How does a small helical protein grip a surface that is part oil and part water? The site here, on a creatinase N-terminal domain-containing protein from Pseudoalteromonas, has methionines and phenylalanines on its strands, with charged side chains and backbone groups in the helices and loops nearby. Covering the first kind of surface is favorable, while burying the second without a polar partner has a cost.

The target sequence: MLRSELKNELDQNHMDAVILSYADSNHYLAGGLDALGNYHLLTDRQGKTMTYNSLREAELVLAELGATQATFDMETAYDEMIGNVSDGHCRFVMPLNKETL

The starting binder, a 93-residue minibinder: PSFEERFMAVVREMMDEISEEDLEELRRNPHLYDMLREFIRQQPSQFAQILRRRSRTRDLDELMNELFDKFKKAFRRLVRILLDDIREQKASQ

Predicted starting complex, target first:
Amino acid sequence: MLRSELKNELDQNHMDAVILSYADSNHYLAGGLDALGNYHLLTDRQGKTMTYNSLREAELVLAELGATQATFDMETAYDEMIGNVSDGHCRFVMPLNKETL
Amino acid sequence: PSFEERFMAVVREMMDEISEEDLEELRRNPHLYDMLREFIRQQPSQFAQILRRRSRTRDLDELMNELFDKFKKAFRRLVRILLDDIREQKASQ
Repeated sequence: MLRSELKNELDQNHMDAVILSYADSNHYLAGGLDALGNYHLLTDRQGKTMTYNSLREAELVLAELGATQATFDMETAYDEMIGNVSDGHCRFVMPLNKETL
Repeated sequence: PSFEERFMAVVREMMDEISEEDLEELRRNPHLYDMLREFIRQQPSQFAQILRRRSRTRDLDELMNELFDKFKKAFRRLVRILLDDIREQKASQ
């Protein structure tokens, strides 16, 4: 989804902001998590999923869209991700604050 | 020992795995250290939810051991993520 679309979903409380950490890399994905538990990742205008090279970049993107918190999802509990993301210890809610650096 | 005592003992064990140098780096980055604290703080309710759903069909001791093993893995993963973020920011100056 585009940044403007995610901003609207966040403003309406239809989605929670989310950051995903994949594999053994410092690459991150950012987007929204809907009430059904589906991820909707930020894309460019061509529909290509955006990747961020640091945790800070992903946090700043979501904070600029008005998010004050984000769900952080780590890969370490992959054996529980099939059909049941809510059970993973790899997931927690963290605050976003532009002023904390 | 109570669940709370066992949980805090595991947290102490995991914190002791972090070198003094790395722990100091985390302390210099309050936002990142707060992420670790929020992760720890949110785990007991996660354990309670999983135990309520699964304790009828599984041995309680085995389930608790599995949950603590997964917690330790997630803890190590998060610490690595946070320390890599600090090091990457320094390298990009």

The binder meets the target through its third and fourth helices, and each round adds mutations to the best design so far. All structures and binding changes here come from a model's predictions, and none are measured.

Q: What does Q42F/E66N do to the starting design?

A: Computed binding goes down. Q42, in helix 3, lies against target F92 and V93 and hydrogen-bonds to the V93 backbone. Phenylalanine cannot make that bond and settles against target C90, while N66 finds target M81. The binder shifts, and its H31 loses target E59. The missing backbone bond is a plausible cause, though the mutations are not separated.

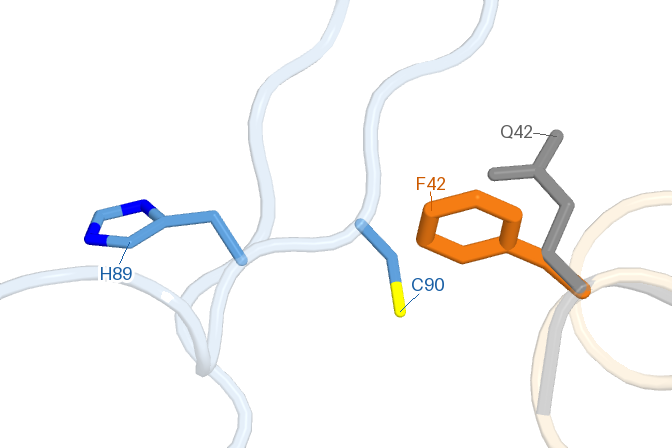
Q42F near target H89 and C90, with the old binder laid onto the new pose; the old side chain is gray, the new one orange and target residues blue. These views use one predicted model apiece and draw its polar contacts as dashes; only those that persist from model to model count as bonds in the text.

Q: How does K73Y/I81M fare?

A: It lowers computed binding. In helix 4, I81 rests on target Y28, F72 and M74. The more flexible methionine keeps Y28 and M74 but exchanges F72 for S21, perhaps a poorer fit. The tyrosine at 73 only grazes target A77 and Y78.

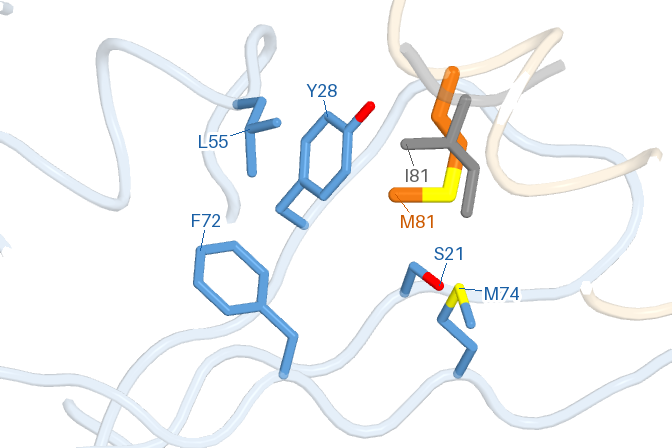
I81M with target S21, Y28, L55, F72 and M74.

Q: What about E38L/R77Q?

A: Computed binding holds steady. R77 hydrogen-bonds to target S21 and leans on A23 and M74. Glutamine does the same and also bonds to the S21 backbone, so the positive charge looks dispensable. L38, like the glutamate before it, just skims the target near F92.

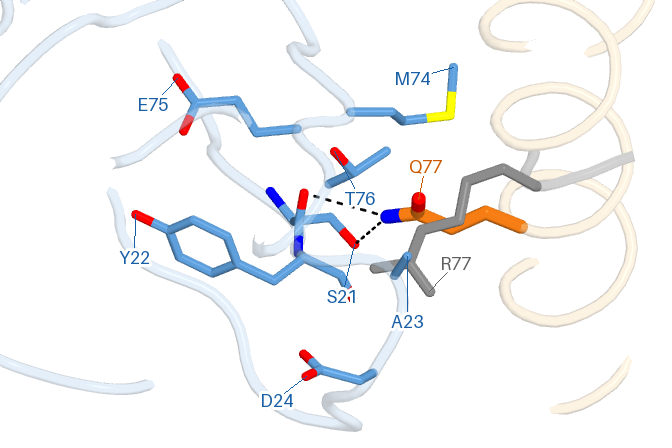
R77Q with target S21, Y22, A23 and M74.

Q: What happens with Q42Y/L78Y?

A: Computed binding falls sharply. The binder's L78 sits on the hydrophobic patch of target F72, M74 and F92. Tyrosine touches the same residues, but its larger ring and hydroxyl may be hard to accommodate. Y42 has no lasting contact, so the V93 backbone bond is gone, and the binder shifts.

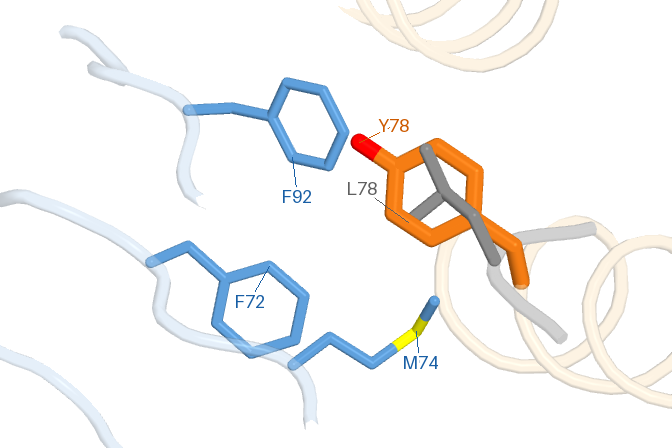
L78Y with target F72, M74 and F92.

Q: Where does H31W/Q89D lead?

A: To a large drop in computed binding. H31, in helix 3, hydrogen-bonds to target E59, whereas the bulkier tryptophan lies against target T100 in a shifted pose. D89 keeps only a faint touch on target R56, where glutamine had rested, despite the attraction their charges might suggest.

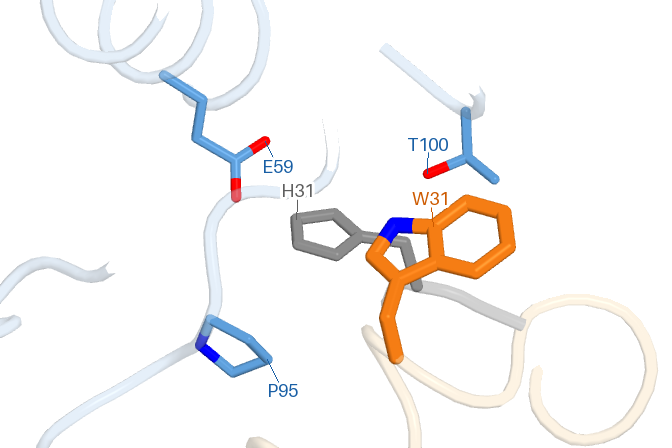
H31W with target E59, P95 and T100.

Q: What is the effect of Q46T/D85E?

A: Computed binding goes up, making this the best design so far. D85, in helix 4, simply rests against target L55. Glutamate, one carbon longer, keeps that contact and accepts hydrogen bonds from the backbone of target L55 and R56. Backbone NH groups are good partners for a carboxylate, so the added reach probably helps. T46 also settles onto target G88 and may share the credit.

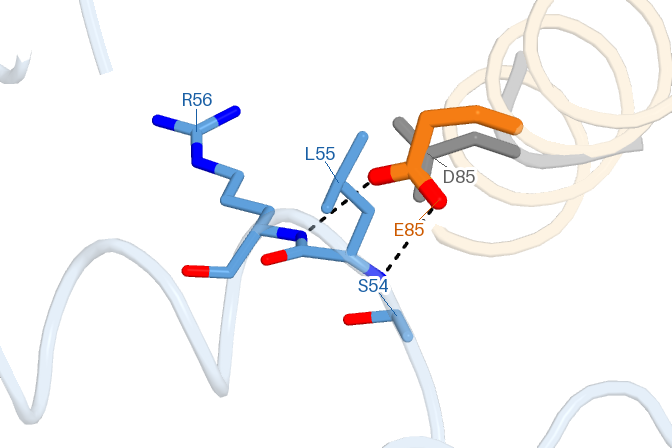
D85E with target S54, L55 and R56.

Q: Building on Q46T/D85E, what does F71L/E85M do?

A: Computed binding drops steeply. Methionine at 85 touches target L55 and E59 but cannot replace the carboxylate's backbone bonds, and the binder moves. Position 71 is marginal to the interface with either side chain, which makes 85 the likelier cause.

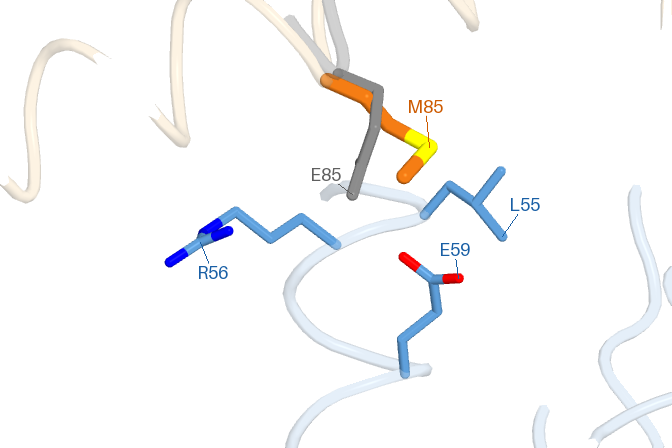
E85M with target L55, R56 and E59, the old binder laid onto the new pose.

Q: How about M35H/A74P?

A: Down goes computed binding. M35, in helix 3, spans target L55, F72, F92 and M94. Histidine keeps F92 and M94 and bonds to target E59, which the binder's H31 releases. P74 touches target C90, but proline lacks the backbone NH that a helix relies on, so it may strain helix 4.

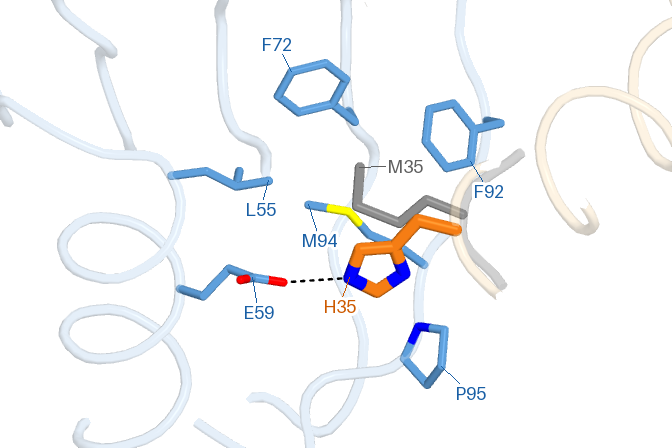
M35H with target L55, E59, F72, F92 and M94.

Q: What comes of L32R/M35Q?

A: Computed binding is about unchanged. R32 forms a salt bridge with target E59, and Q35 hydrogen-bonds to it while retaining M94 from methionine's hydrophobic contacts. The binder's H31 again lets go of E59. The new polar contacts seem to balance the losses.

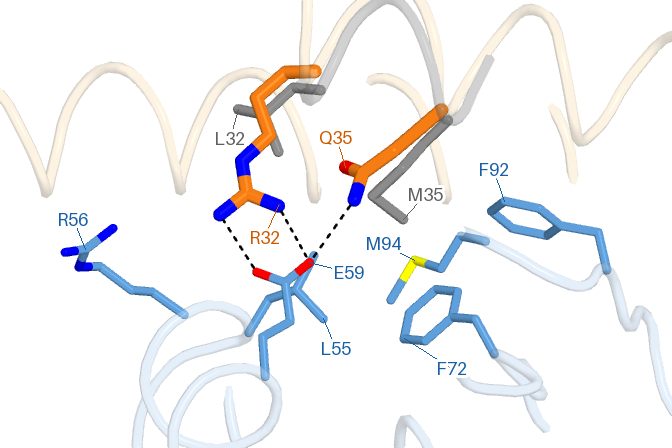
M35Q and L32R with target L55, E59, F92 and M94.

Q: What does M35I/R54E bring?

A: A rise in computed binding, and a new best design so far. Isoleucine covers target F92 and M94 but gives up L55 and F72. E54 loses arginine's salt bridge to target D87 and only brushes G83. Meanwhile, binder H31 gains target P95, and binder F39 and A74 gain target C90. The mutated residues themselves lose contacts, so any benefit may lie in how the helices settle.

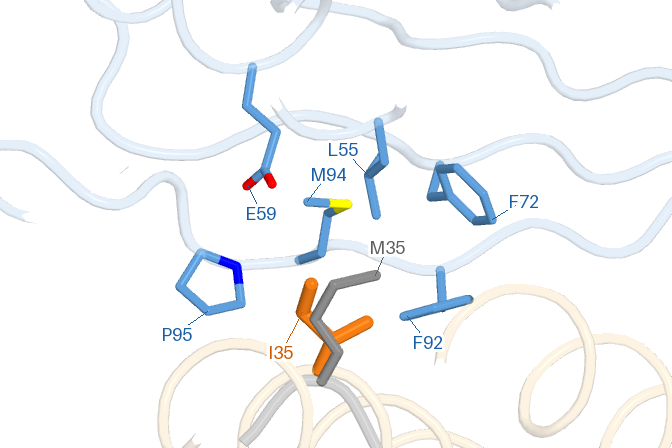
M35I with target L55, F72, F92 and M94.

Q: With M35I/R54E also carried forward, how does Q42E/L78A do?

A: Computed binding plunges, and the model can no longer place the binder reliably. Alanine is probably too small to cover target M74 and F92 as leucine does. Glutamate at 42 also lacks the amide NH2 that lets glutamine donate a hydrogen bond.

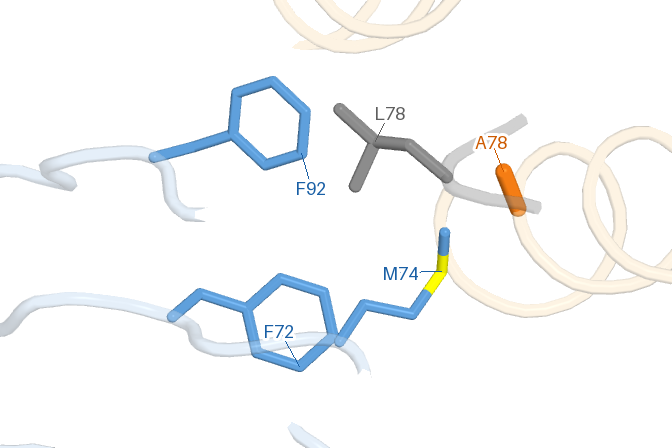
L78A with target F72, M74 and F92.

Q: And L78Y/D84N?

A: Computed binding goes far down, and the binder's position is uncertain. D84 had only a glancing contact with target N26, so suspicion falls on tyrosine replacing leucine over target M74 and F92. Binder Q42 is intact this time, which strengthens the case against L78Y.

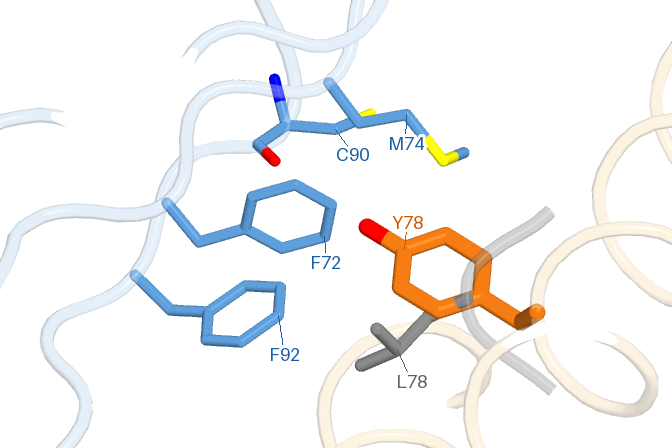
L78Y with target F72, M74, C90 and F92.

Q: What follows from H31M/L78K?

A: Another large fall in computed binding, with no dependable structure for the complex. Lysine would bring a charge onto target M74 and F92, and methionine cannot make histidine's bond to target E59. Either could contribute.

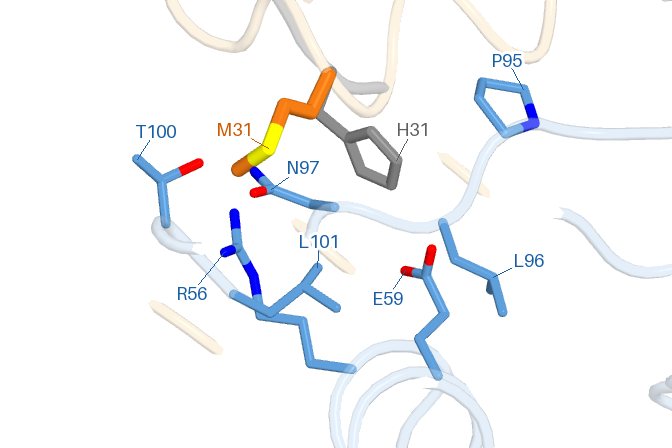
H31M with target E59, P95 and T100, the variant laid onto the earlier design's pose.

Q: How does K70M/Q89E compare?

A: Computed binding stays level. In the best design so far, K70 and Q89 merely graze target D79 and R56, respectively. M70 picks up target I82, and E89 makes no stable contact. These edges of the interface appear tolerant.

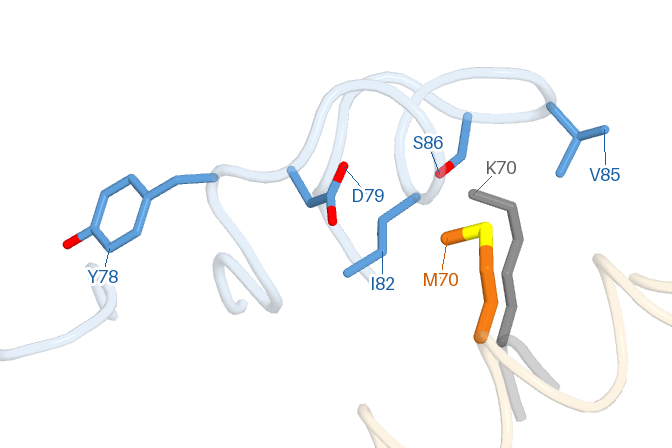
K70M with target Y78, D79, I82 and V85.

Q: What does I35M/K70F change?

A: Very little in computed binding. The restored methionine regains target L55 and F72, and F70 spreads over target T76, S86, G88 and C90. More contact does not necessarily mean stronger predicted binding. The result also cautions against crediting isoleucine alone for the gain from M35I/R54E.

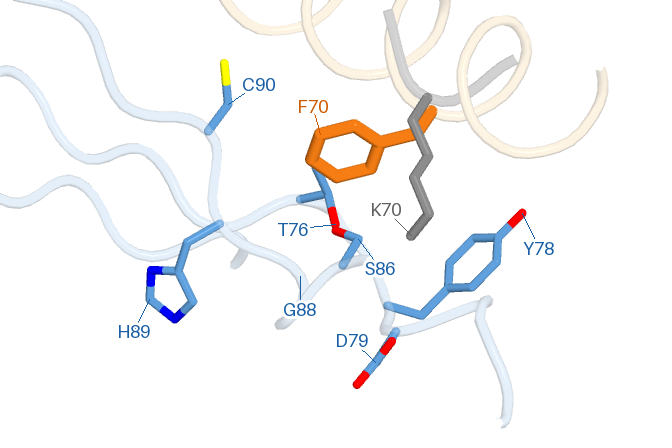
K70F with target T76, S86, G88 and C90.

Q: What about R77I/I81L?

A: Computed binding remains about the same. R77 by now hydrogen-bonds to target S21 and the backbone of Y22 and A23. Isoleucine gives these up and rests on target M74 and T76, while L81 covers target F72 and M74 just as I81 does. Hydrophobic contact may compensate for the lost bonds.

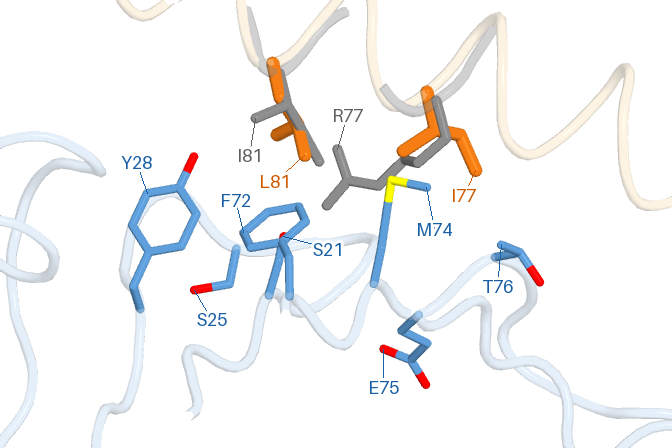
R77I and I81L with target S21, F72, M74 and T76.

Q: How does R77M/E85M turn out?

A: Computed binding goes down heavily. M77 lies against target Y28 and M74. M85 loses the backbone bonds to target L55 and R56 and ends up on F92 and M94 as the binder shifts. Since position 77 has just tolerated a nonpolar residue, and E85M accompanied a steep drop earlier, losing the glutamate is the stronger explanation.

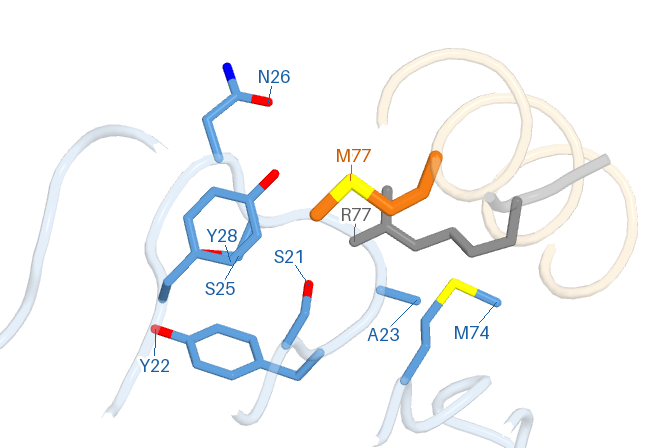
R77M with target S21, A23, Y28 and M74.

Q: What results from K73R/Q89L?

A: No real change in computed binding. R73 forms a salt bridge with target E80, where lysine had only brushed target Y78, and L89 stays in slight contact with target R56. A salt bridge at the rim competes with water, which may be why it adds so little.

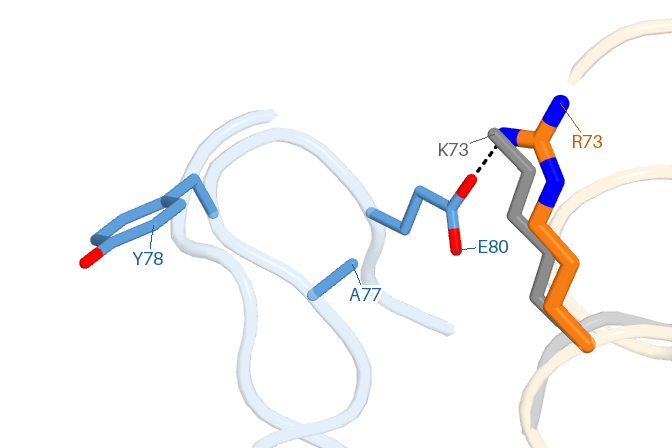
K73R with target A77, Y78 and E80.

The best design overall carries M35I/Q46T/R54E/D85E. Its computed binding is far above the starting design's, and its interface is predicted with confidence.

The final sequence: PSFEERFMAVVREMMDEISEEDLEELRRNPHLYDILREFIRQQPSTFAQILRRESRTRDLDELMNELFDKFKKAFRRLVRILLDEIREQKASQ

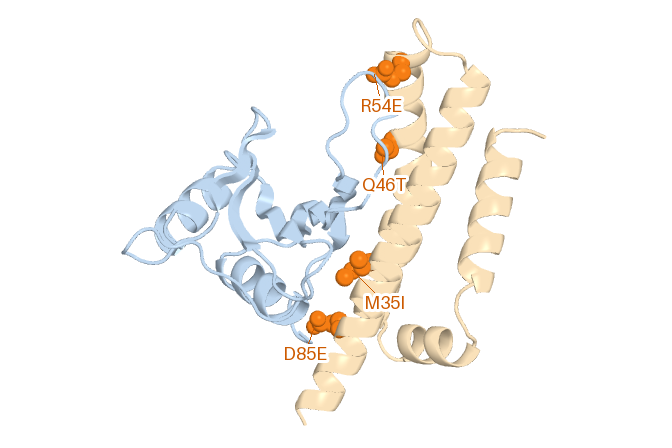
The final complex, with the target pale blue, the binder pale orange and side chains that differ from the start as orange spheres.

So what does this target want? The predictions favor a hydrophobic center over target F72, M74, F92 and M94, supplied by binder L78, F39, isoleucine or leucine at 81, and isoleucine or methionine at 35. Position 78 looks the most demanding, as every variant with a smaller, aromatic or charged residue there fares far worse.

Around that center, they favor polar side chains that reach the target's backbone: glutamate at 85 for L55 and R56, and glutamine at 42 for V93. Histidine at 31 is worth keeping beside target E59, although some variants lose that bond without penalty. Position 77 accepts arginine, glutamine or isoleucine, and extra contacts from 70 and 73 bring no predicted gain.

The changes to avoid are replacing L78, methionine at 85, aromatic or acidic residues at 42, and probably proline within helix 4. Because the mutations come in pairs, the warnings that recur with different partners, at 78, 85 and 42, are the best supported.